# Mutating a nanobody against a gammaproteobacterial transcriptional regulator

An arginine on one of the target's helices stood out at this site, with side chains from the nanobody's CDR1, CDR3 and framework gathered around it. The target was a transcriptional regulator from Gammaproteobacteria. All structures and binding effects here are model predictions, not experimental findings.

Target sequence: MSLPPLYALRAFEVAARVNSFSKAAEVLNITPGAVSRHVRTLEMWFDCELFKRQGPRVEISEAGRVLAGQLHEGFRSIEWACRAFRSEKPPVAAEGTQYAHHEMVA

Starting nanobody: QVQLQESGGGLVQAGGSLRLSCAVSGIDFSIYDIYWYRQAPGKQRELVAIITDTGKTKYADSAKGRFTISRDNTKNTVYLQMDNLKPEDTAVYYCNASVLFVDYWGQGTQVTVSS

Computed backbone of the complex, before any changes:
Amino acid sequence: MSLPPLYALRAFEVAARVNSFSKAAEVLNITPGAVSRHVRTLEMWFDCELFKRQGPRVEISEAGRVLAGQLHEGFRSIEWACRAFRSEKPPVAAEGTQYAHHEMVA
Amino acid sequence: QVQLQESGGGLVQAGGSLRLSCAVSGIDFSIYDIYWYRQAPGKQRELVAIITDTGKTKYADSAKGRFTISRDNTKNTVYLQMDNLKPEDTAVYYCNASVLFVDYWGQGTQVTVSS
Repeated sequence: MSLPPLYALRAFEVAARVNSFSKAAEVLNITPGAVSRHVRTLEMWFDCELFKRQGPRVEISEAGRVLAGQLHEGFRSIEWACRAFRSEKPPVAAEGTQYAHHEMVA
Repeated sequence: QVQLQESGGGLVQAGGSLRLSCAVSGIDFSIYDIYWYRQAPGKQRELVAIITDTGKTKYADSAKGRFTISRDNTKNTVYLQMDNLKPEDTAVYYCNASVLFVDYWGQGTQVTVSS
């Protein structure tokens, strides 16, 4: 079994945290349409609903909550490992630069 | 505009304690993971600790048992309690707010531990 796209899993995990595609899009610096497509990609891959669509509103499903909880732990482990390995990276946050926003893993 | 402001650094004798704070504004603090890093003169910046948006923590080996990270989402602030300080802990300490590598950095606060 292959993995689903990691960028879709990442977008889903953020959307689950904020329970909003538009807020997740803002955090990830992408469009709400892109967040929606990433979530749809995962729903097709898993053959299950991860968010309930109630008109213009979305709400995470029970399956979505279970998946998001496990992804939360998994991504934190990956992030810790990468950051510990790259500890020499110089700071850029003093200016609130767009560089920090654009260094997201694709 | 996003700001991270570290404070609470200073000069302390070995065996002493300091509590660092990182006040965060301009983002939805409650969804960000917060990291503490430090950089000693002439050394690479190293990771010290993380507290996740849900309050889970992890520490570098150098910090385990002596440092405690905590957060208060009502004050948009993260703390690093540093106990039993050693001269080796002398460094500039930085906070970092992140969602999966979307990062914001503070300016740092100096901690100096005299023998």

Numbering is sequential along each chain, with no antibody scheme. That arginine was target R83, flanked by E79 and W80, and the site also included target R10, R17 and a greasy patch around V14 and V27. A script chose the nanobody mutations, and each step was compared with the baseline, meaning the best design up to then.

## Step 1: Y32→V/D33→Y

In CDR1, Y32 grazed target V27, while D33 formed a salt bridge with target R76 close to E79. Against the baseline, the variant lost on predicted affinity. It could not be placed reliably. Removing the salt bridge may have hurt, though neither mutation was tested alone.

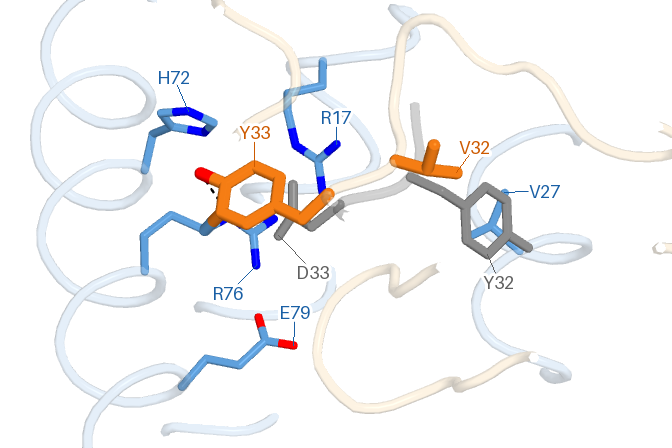
Y32→V/D33→Y near target R17, V27, R76 and E79, with old side chains gray, new ones orange and target residues blue. Each close-up shows one of several predicted models, with close polar atoms joined by dashes; the text follows the consensus of the predictions, so the two can differ.

## Step 2: I31→F/Y35→T

I31 lay against target V18 and hydrogen-bonded to R17 through its backbone; Y35 rested on target E79 and R83, hydrogen-bonding to the latter. Modelled binding was sharply reduced. No dependable pose emerged. Threonine was probably too short to replace tyrosine, but the bulkier F31 could have contributed.

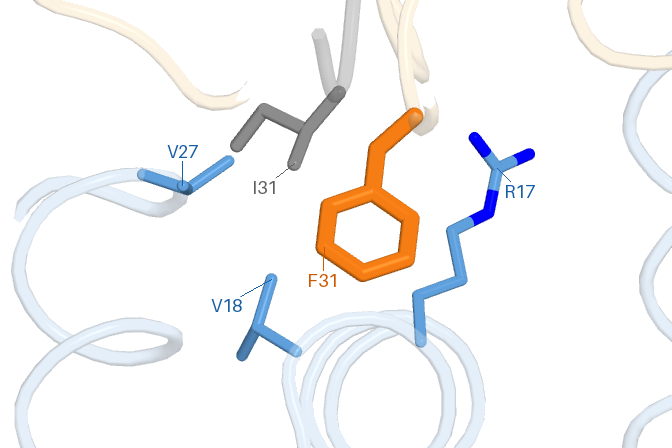
I31→F beside target R17, V18 and V27.

## Step 3: F29→L/V102→I

F29 in CDR1 had no lasting target contact, and V102 in CDR3 only brushed target R10 and V27. The variant was predicted to be on par with the baseline, which stayed. L29 remained uninvolved, while I102 settled against target R10 and L28. The pose shifted, and losses such as nanobody L47's contact with target W80 may have offset the gains.

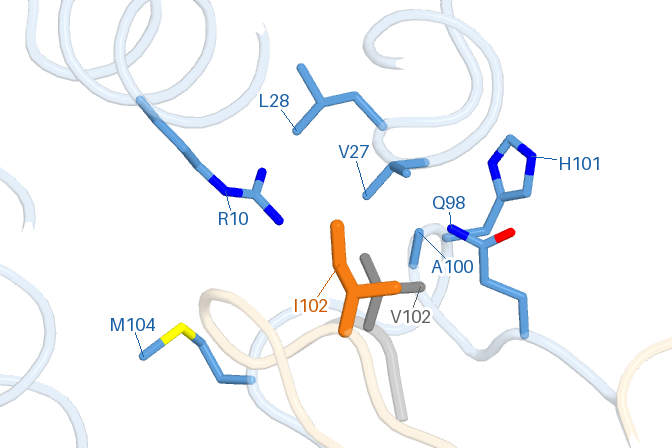
V102→I near target R10, V27 and L28.

## Step 4: S98→D/V102→I

S98 in CDR3 hydrogen-bonded to target E79 and R83, while V102 sat at the margin. The calculations indicated that this pair strongly disfavored complex formation. The pose was uncertain. Since I102 had been tolerated in step 3, suspicion fell on D98, a carboxylate likely to repel target E79.

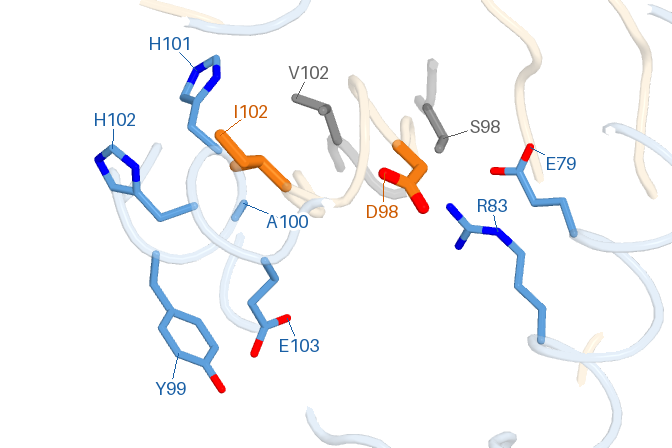
S98→D/V102→I laid onto the earlier pose, near target E79 and R83.

## Step 5: K58→R/N96→F

K58 in CDR2 lay against target W80, and N96 in CDR3 skimmed target R83. The mutated nanobody was expected to bind about as strongly as before, so the baseline stood. R58 kept the W80 contact, as suits a long cationic side chain beside an aromatic ring. F96 leaned on R83, but the shifted pose lost nanobody Y37's hydrogen bond to that arginine, perhaps an even trade.

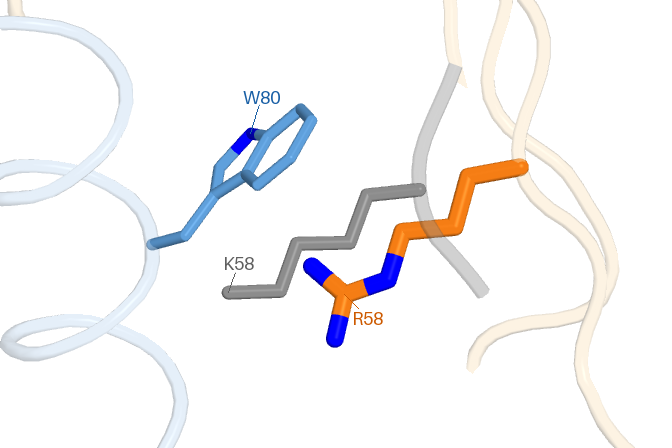
K58→R beside target W80.

## Step 6: Y32→P/Y35→N

Y32 had only a glancing contact with target V27, whereas Y35 engaged target E79 and R83. The variant lost heavily on predicted affinity. No reliable complex was obtained. Asparagine lacks tyrosine's reach and flat ring, and proline may also have distorted CDR1.

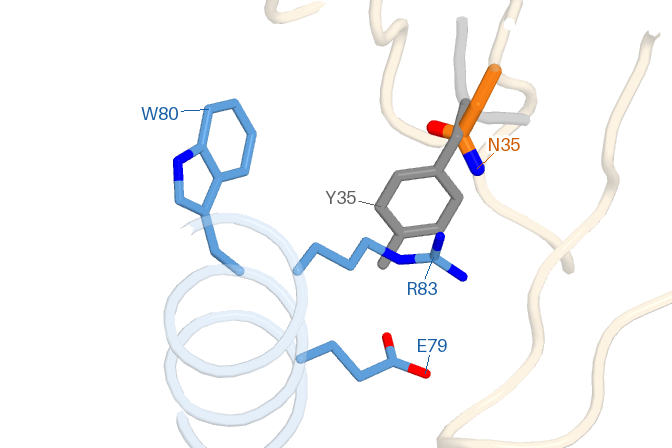
Y35→N near target E79, W80 and R83.

## Step 7: Y35→E

This time Y35, with its ring against target E79 and R83, was changed alone. Computed binding fell steeply, and the model found no convincing placement. Glutamate might have paired with R83, but it removed the aromatic surface and probably brought negative charge too close to E79.

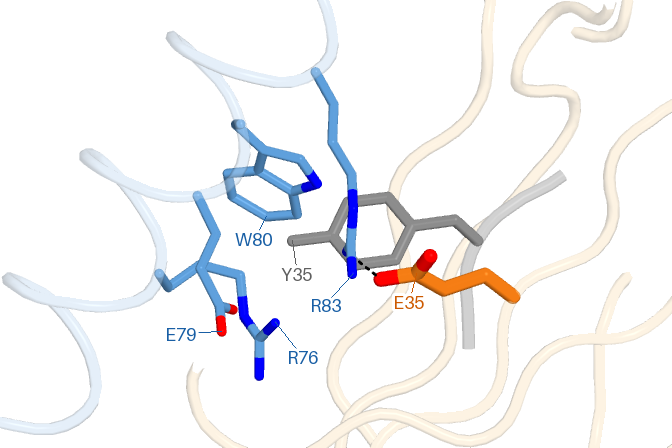
Y35→E among target R76, E79, W80 and R83.

## Step 8: I31→N/V102→S

I31 contacted target R17 and V18, and V102 lightly touched target R10 and V27. The variant was predicted to be tighter and became the baseline.

Both new side chains made only faint contacts, N31 with target R17 and V18, and S102 with target V27 and M104. However, the pose shifted: nanobody T54 reached target H72, V99 met R17, and the L100 backbone hydrogen-bonded to R83, while the D53 salt bridge to R76 disappeared. The benefit may have come from this reseating and could not be assigned to either mutation.

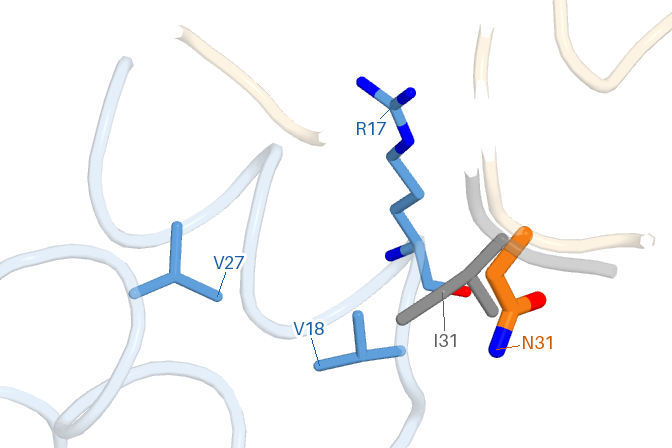
I31→N beside target R17, V18 and V27.

## Step 9: Y32→W/D53→E

Y32 now had no persistent contact, while D53 in CDR2 formed a salt bridge with target R17 and a hydrogen bond with H72. By calculation, the mutations strongly disfavored the complex. Its geometry was unresolved. Glutamate kept the charge, so its extra length or the bulk of W32 may have been the trouble.

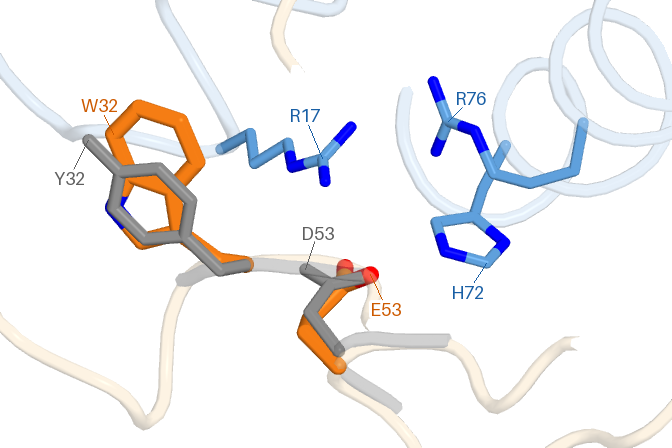
Y32→W/D53→E laid onto the earlier pose, near target R17, H72 and R76.

## Step 10: S102→D

S102 just reached target V27 and M104. With aspartate there, the nanobody was predicted to bind far more weakly. No trustworthy pose remained. Uncharged valine, isoleucine and serine had all been accommodated, suggesting that a negative charge suited neither these greasy neighbors nor nearby target E103.

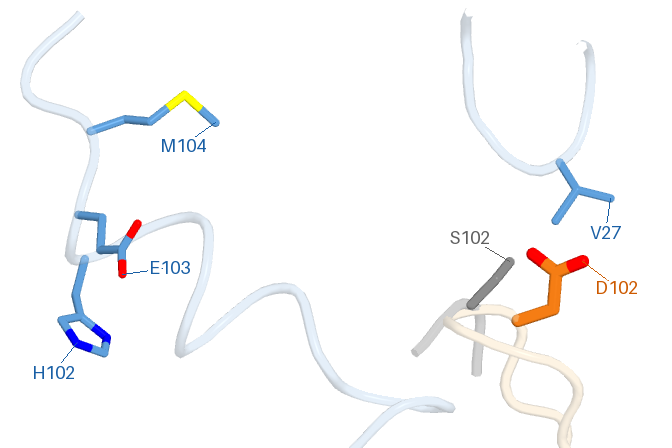
S102→D near target V27, E103 and M104.

## Step 11: F101→Q

The CDR3 ring of F101 rested against target E79 and R83. The glutamine variant fell far behind the baseline in predicted affinity and could not be positioned with confidence. A flexible amide probably could not replace a broad ring covering the nonpolar stems of those charged residues.

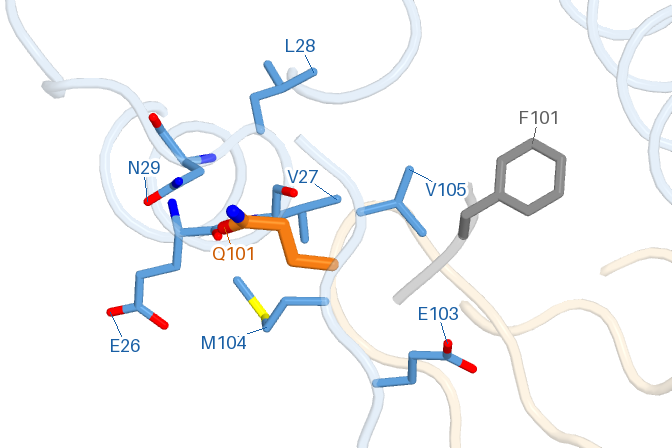
F101→Q laid onto the earlier pose, near target V27, L28, M104 and V105.

## Step 12: T54→Y/V99→I

T54 in CDR2 touched target H72, and V99 in CDR3 lay against target R17 and V27. Modelled binding improved, and both mutations were carried forward.

Y54 spanned target H72 and E73, hydrogen-bonding to the E73 backbone, while I99 kept valine's partners. Nanobody D53 switched its salt bridge from target R17 to R76. Tyrosine's longer reach was a plausible source of the gain, though isoleucine's extra carbon may also have helped.

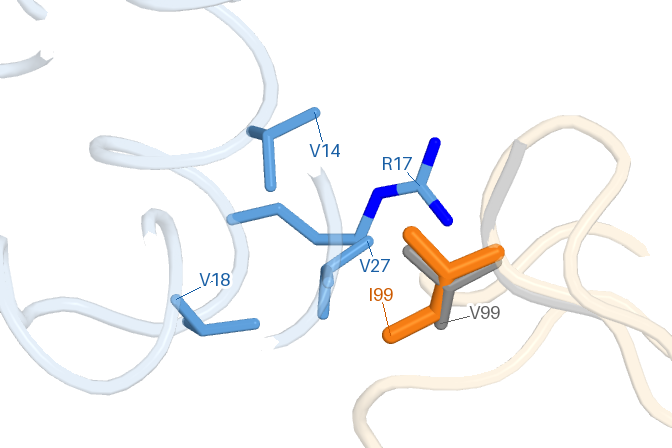
V99→I among target V14, R17, V18 and V27.

## Step 13: Y54→T/I99→Y

Y54 covered target H72 and E73, and I99 sat against target R17 and V27. The variant was predicted to be much looser than the baseline. T54 hydrogen-bonded to E73 but gave up H72, and Y99 kept R17 but lost V27. Salt bridges from nanobody D33 and D53 also vanished. The greasy patch may prefer a compact aliphatic side chain, although the reversion at 54 confounded that reading.

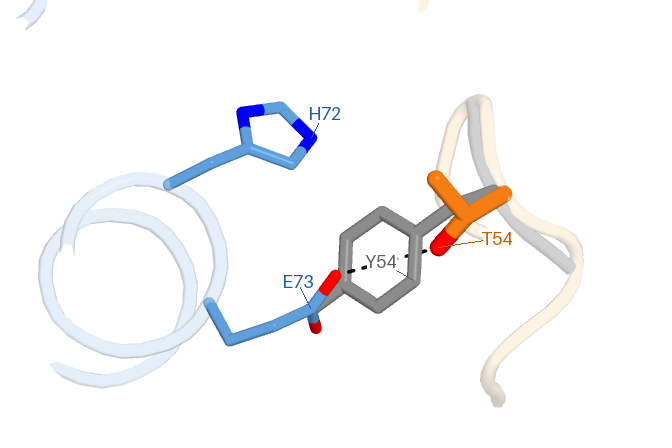
Y54→T beside target H72 and E73, with the old binder laid onto the new pose.

## Step 14: Y54→T/D103→Y

Y54 again started against target H72 and E73, while D103 in CDR3 formed a salt bridge with target R83. The calculations indicated that this combination disfavored binding. T54 made no lasting contact, Y103 only grazed R83 and its neighbors, and the shifted pose lost nanobody Y35's hydrogen bond to R83. Either the missing ring or the missing charge could have been responsible.

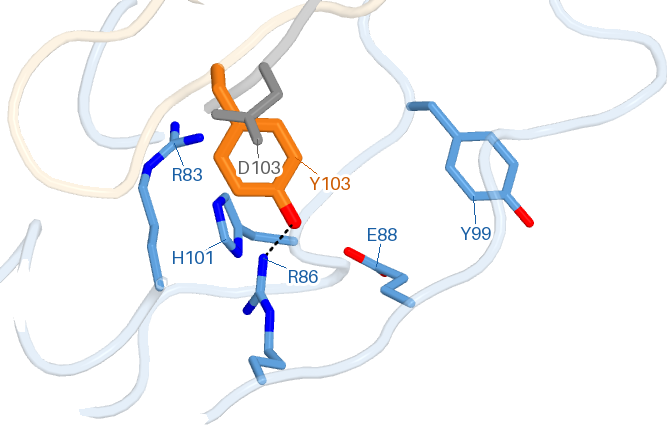
D103→Y near target R83, R86, E88 and H101.

## Step 15: Y54→D

Here Y54, with its hydrogen bond to the target E73 backbone, was replaced alone. The nanobody was then expected to bind much more weakly. D54 had no stable contact with the target. Like threonine, it was probably too short to span H72 and E73, and it may also have been repelled by E73.

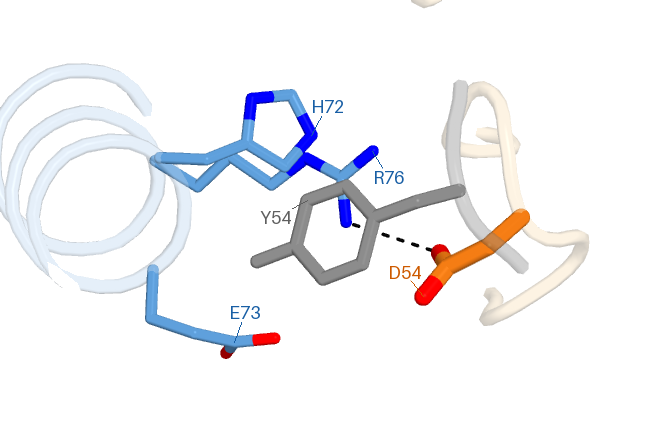
Y54→D near target H72, E73 and R76.

## Step 16: Y35→W/I99→A

Y35 lay against and hydrogen-bonded to target R83, while I99 contacted target R17 and V27. The variant lost badly on predicted affinity. In a shifted pose, W35 touched target E79, W80 and R83 without the hydrogen bond, and A99 disengaged. Both the missing hydroxyl and the vacated greasy patch were plausible costs.

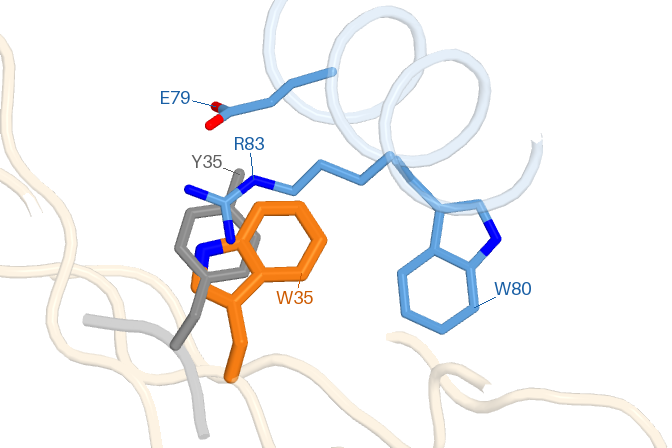
Y35→W against target E79, W80 and R83.

## Step 17: Y35→E/D103→H

Both old residues held target R83, Y35 by a hydrogen bond and D103 by a salt bridge. Computed binding was greatly reduced, with no credible pose. Y35→E had been damaging alone on the starting design, so this said little about histidine.

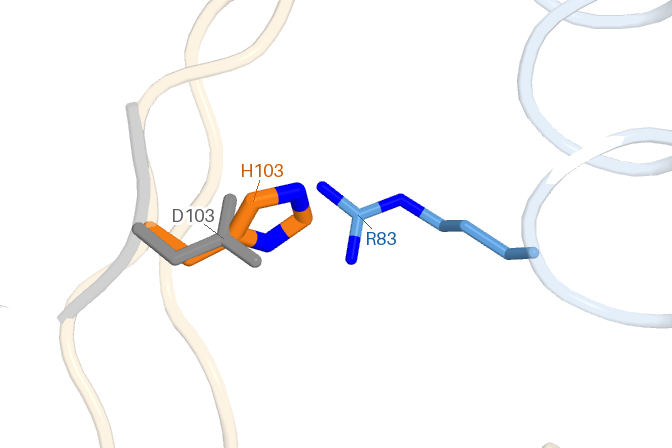
D103→H laid onto the earlier pose, beside target R83.

## Step 18: L100→S

L100 in CDR3 lay against target R10 and V14, with its backbone hydrogen-bonded to R83. The variant was predicted to be much tighter and became the baseline.

S100 hydrogen-bonded to target R10 through both side chain and backbone. Meanwhile, nanobody I99 gained target V14, and F101 reached target V105. A small hydroxyl apparently suited the arginine better than leucine did, while freeing the greasy surface for I99.

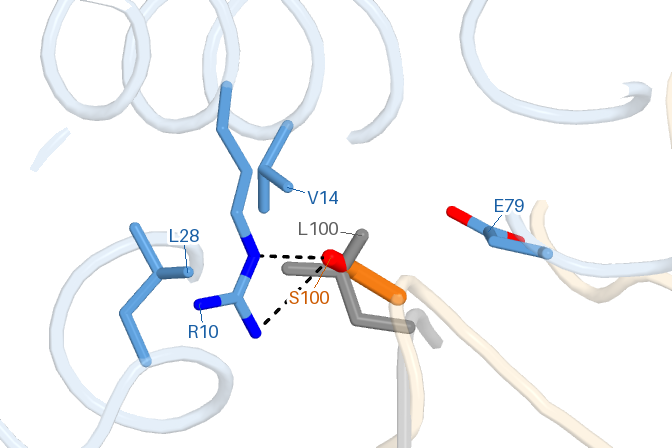
L100→S near target R10, V14, L28 and E79.

## What this target wants from a binder

The best design overall carried I31→N/T54→Y/V99→I/L100→S/V102→S. It had a confidently modelled interface and was predicted to bind far better than the start.

Final nanobody: QVQLQESGGGLVQAGGSLRLSCAVSGIDFSNYDIYWYRQAPGKQRELVAIITDYGKTKYADSAKGRFTISRDNTKNTVYLQMDNLKPEDTAVYYCNASISFSDYWGQGTQVTVSS

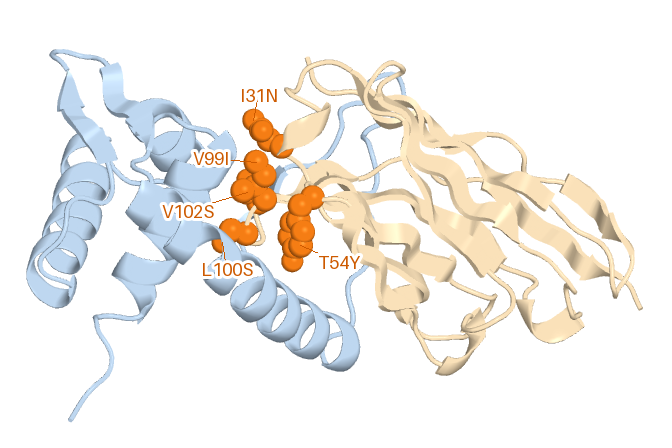
The whole final complex, with the target pale blue, the nanobody pale orange and side chains that differ from the start as orange spheres.

The predictions favored surrounding target R83 with aromatic rings at nanobody 35 and 101, hydrogen bonds from Y35, Y37 and S98, and a salt bridge from D103. They also favored tyrosine at 54 across target H72 and E73, a branched aliphatic residue at 99 against target V14, R17 and V27, and serine at 100 beside target R10.

In the final model, nanobody D33 paired with target R17 and R76, and K56 with E73. Nanobody L47, I50 and K58 covered target W80, while the end of CDR3 ran along the target's strand at H102 to M104.

The predictions argued against losing the rings at nanobody 35, 54 or 101, and against adding acids at 35, 54, 102 and probably 98. Although the site was rich in arginines, target E73, E79 and E103 lay among them, which may explain why extra negative charge fared so poorly.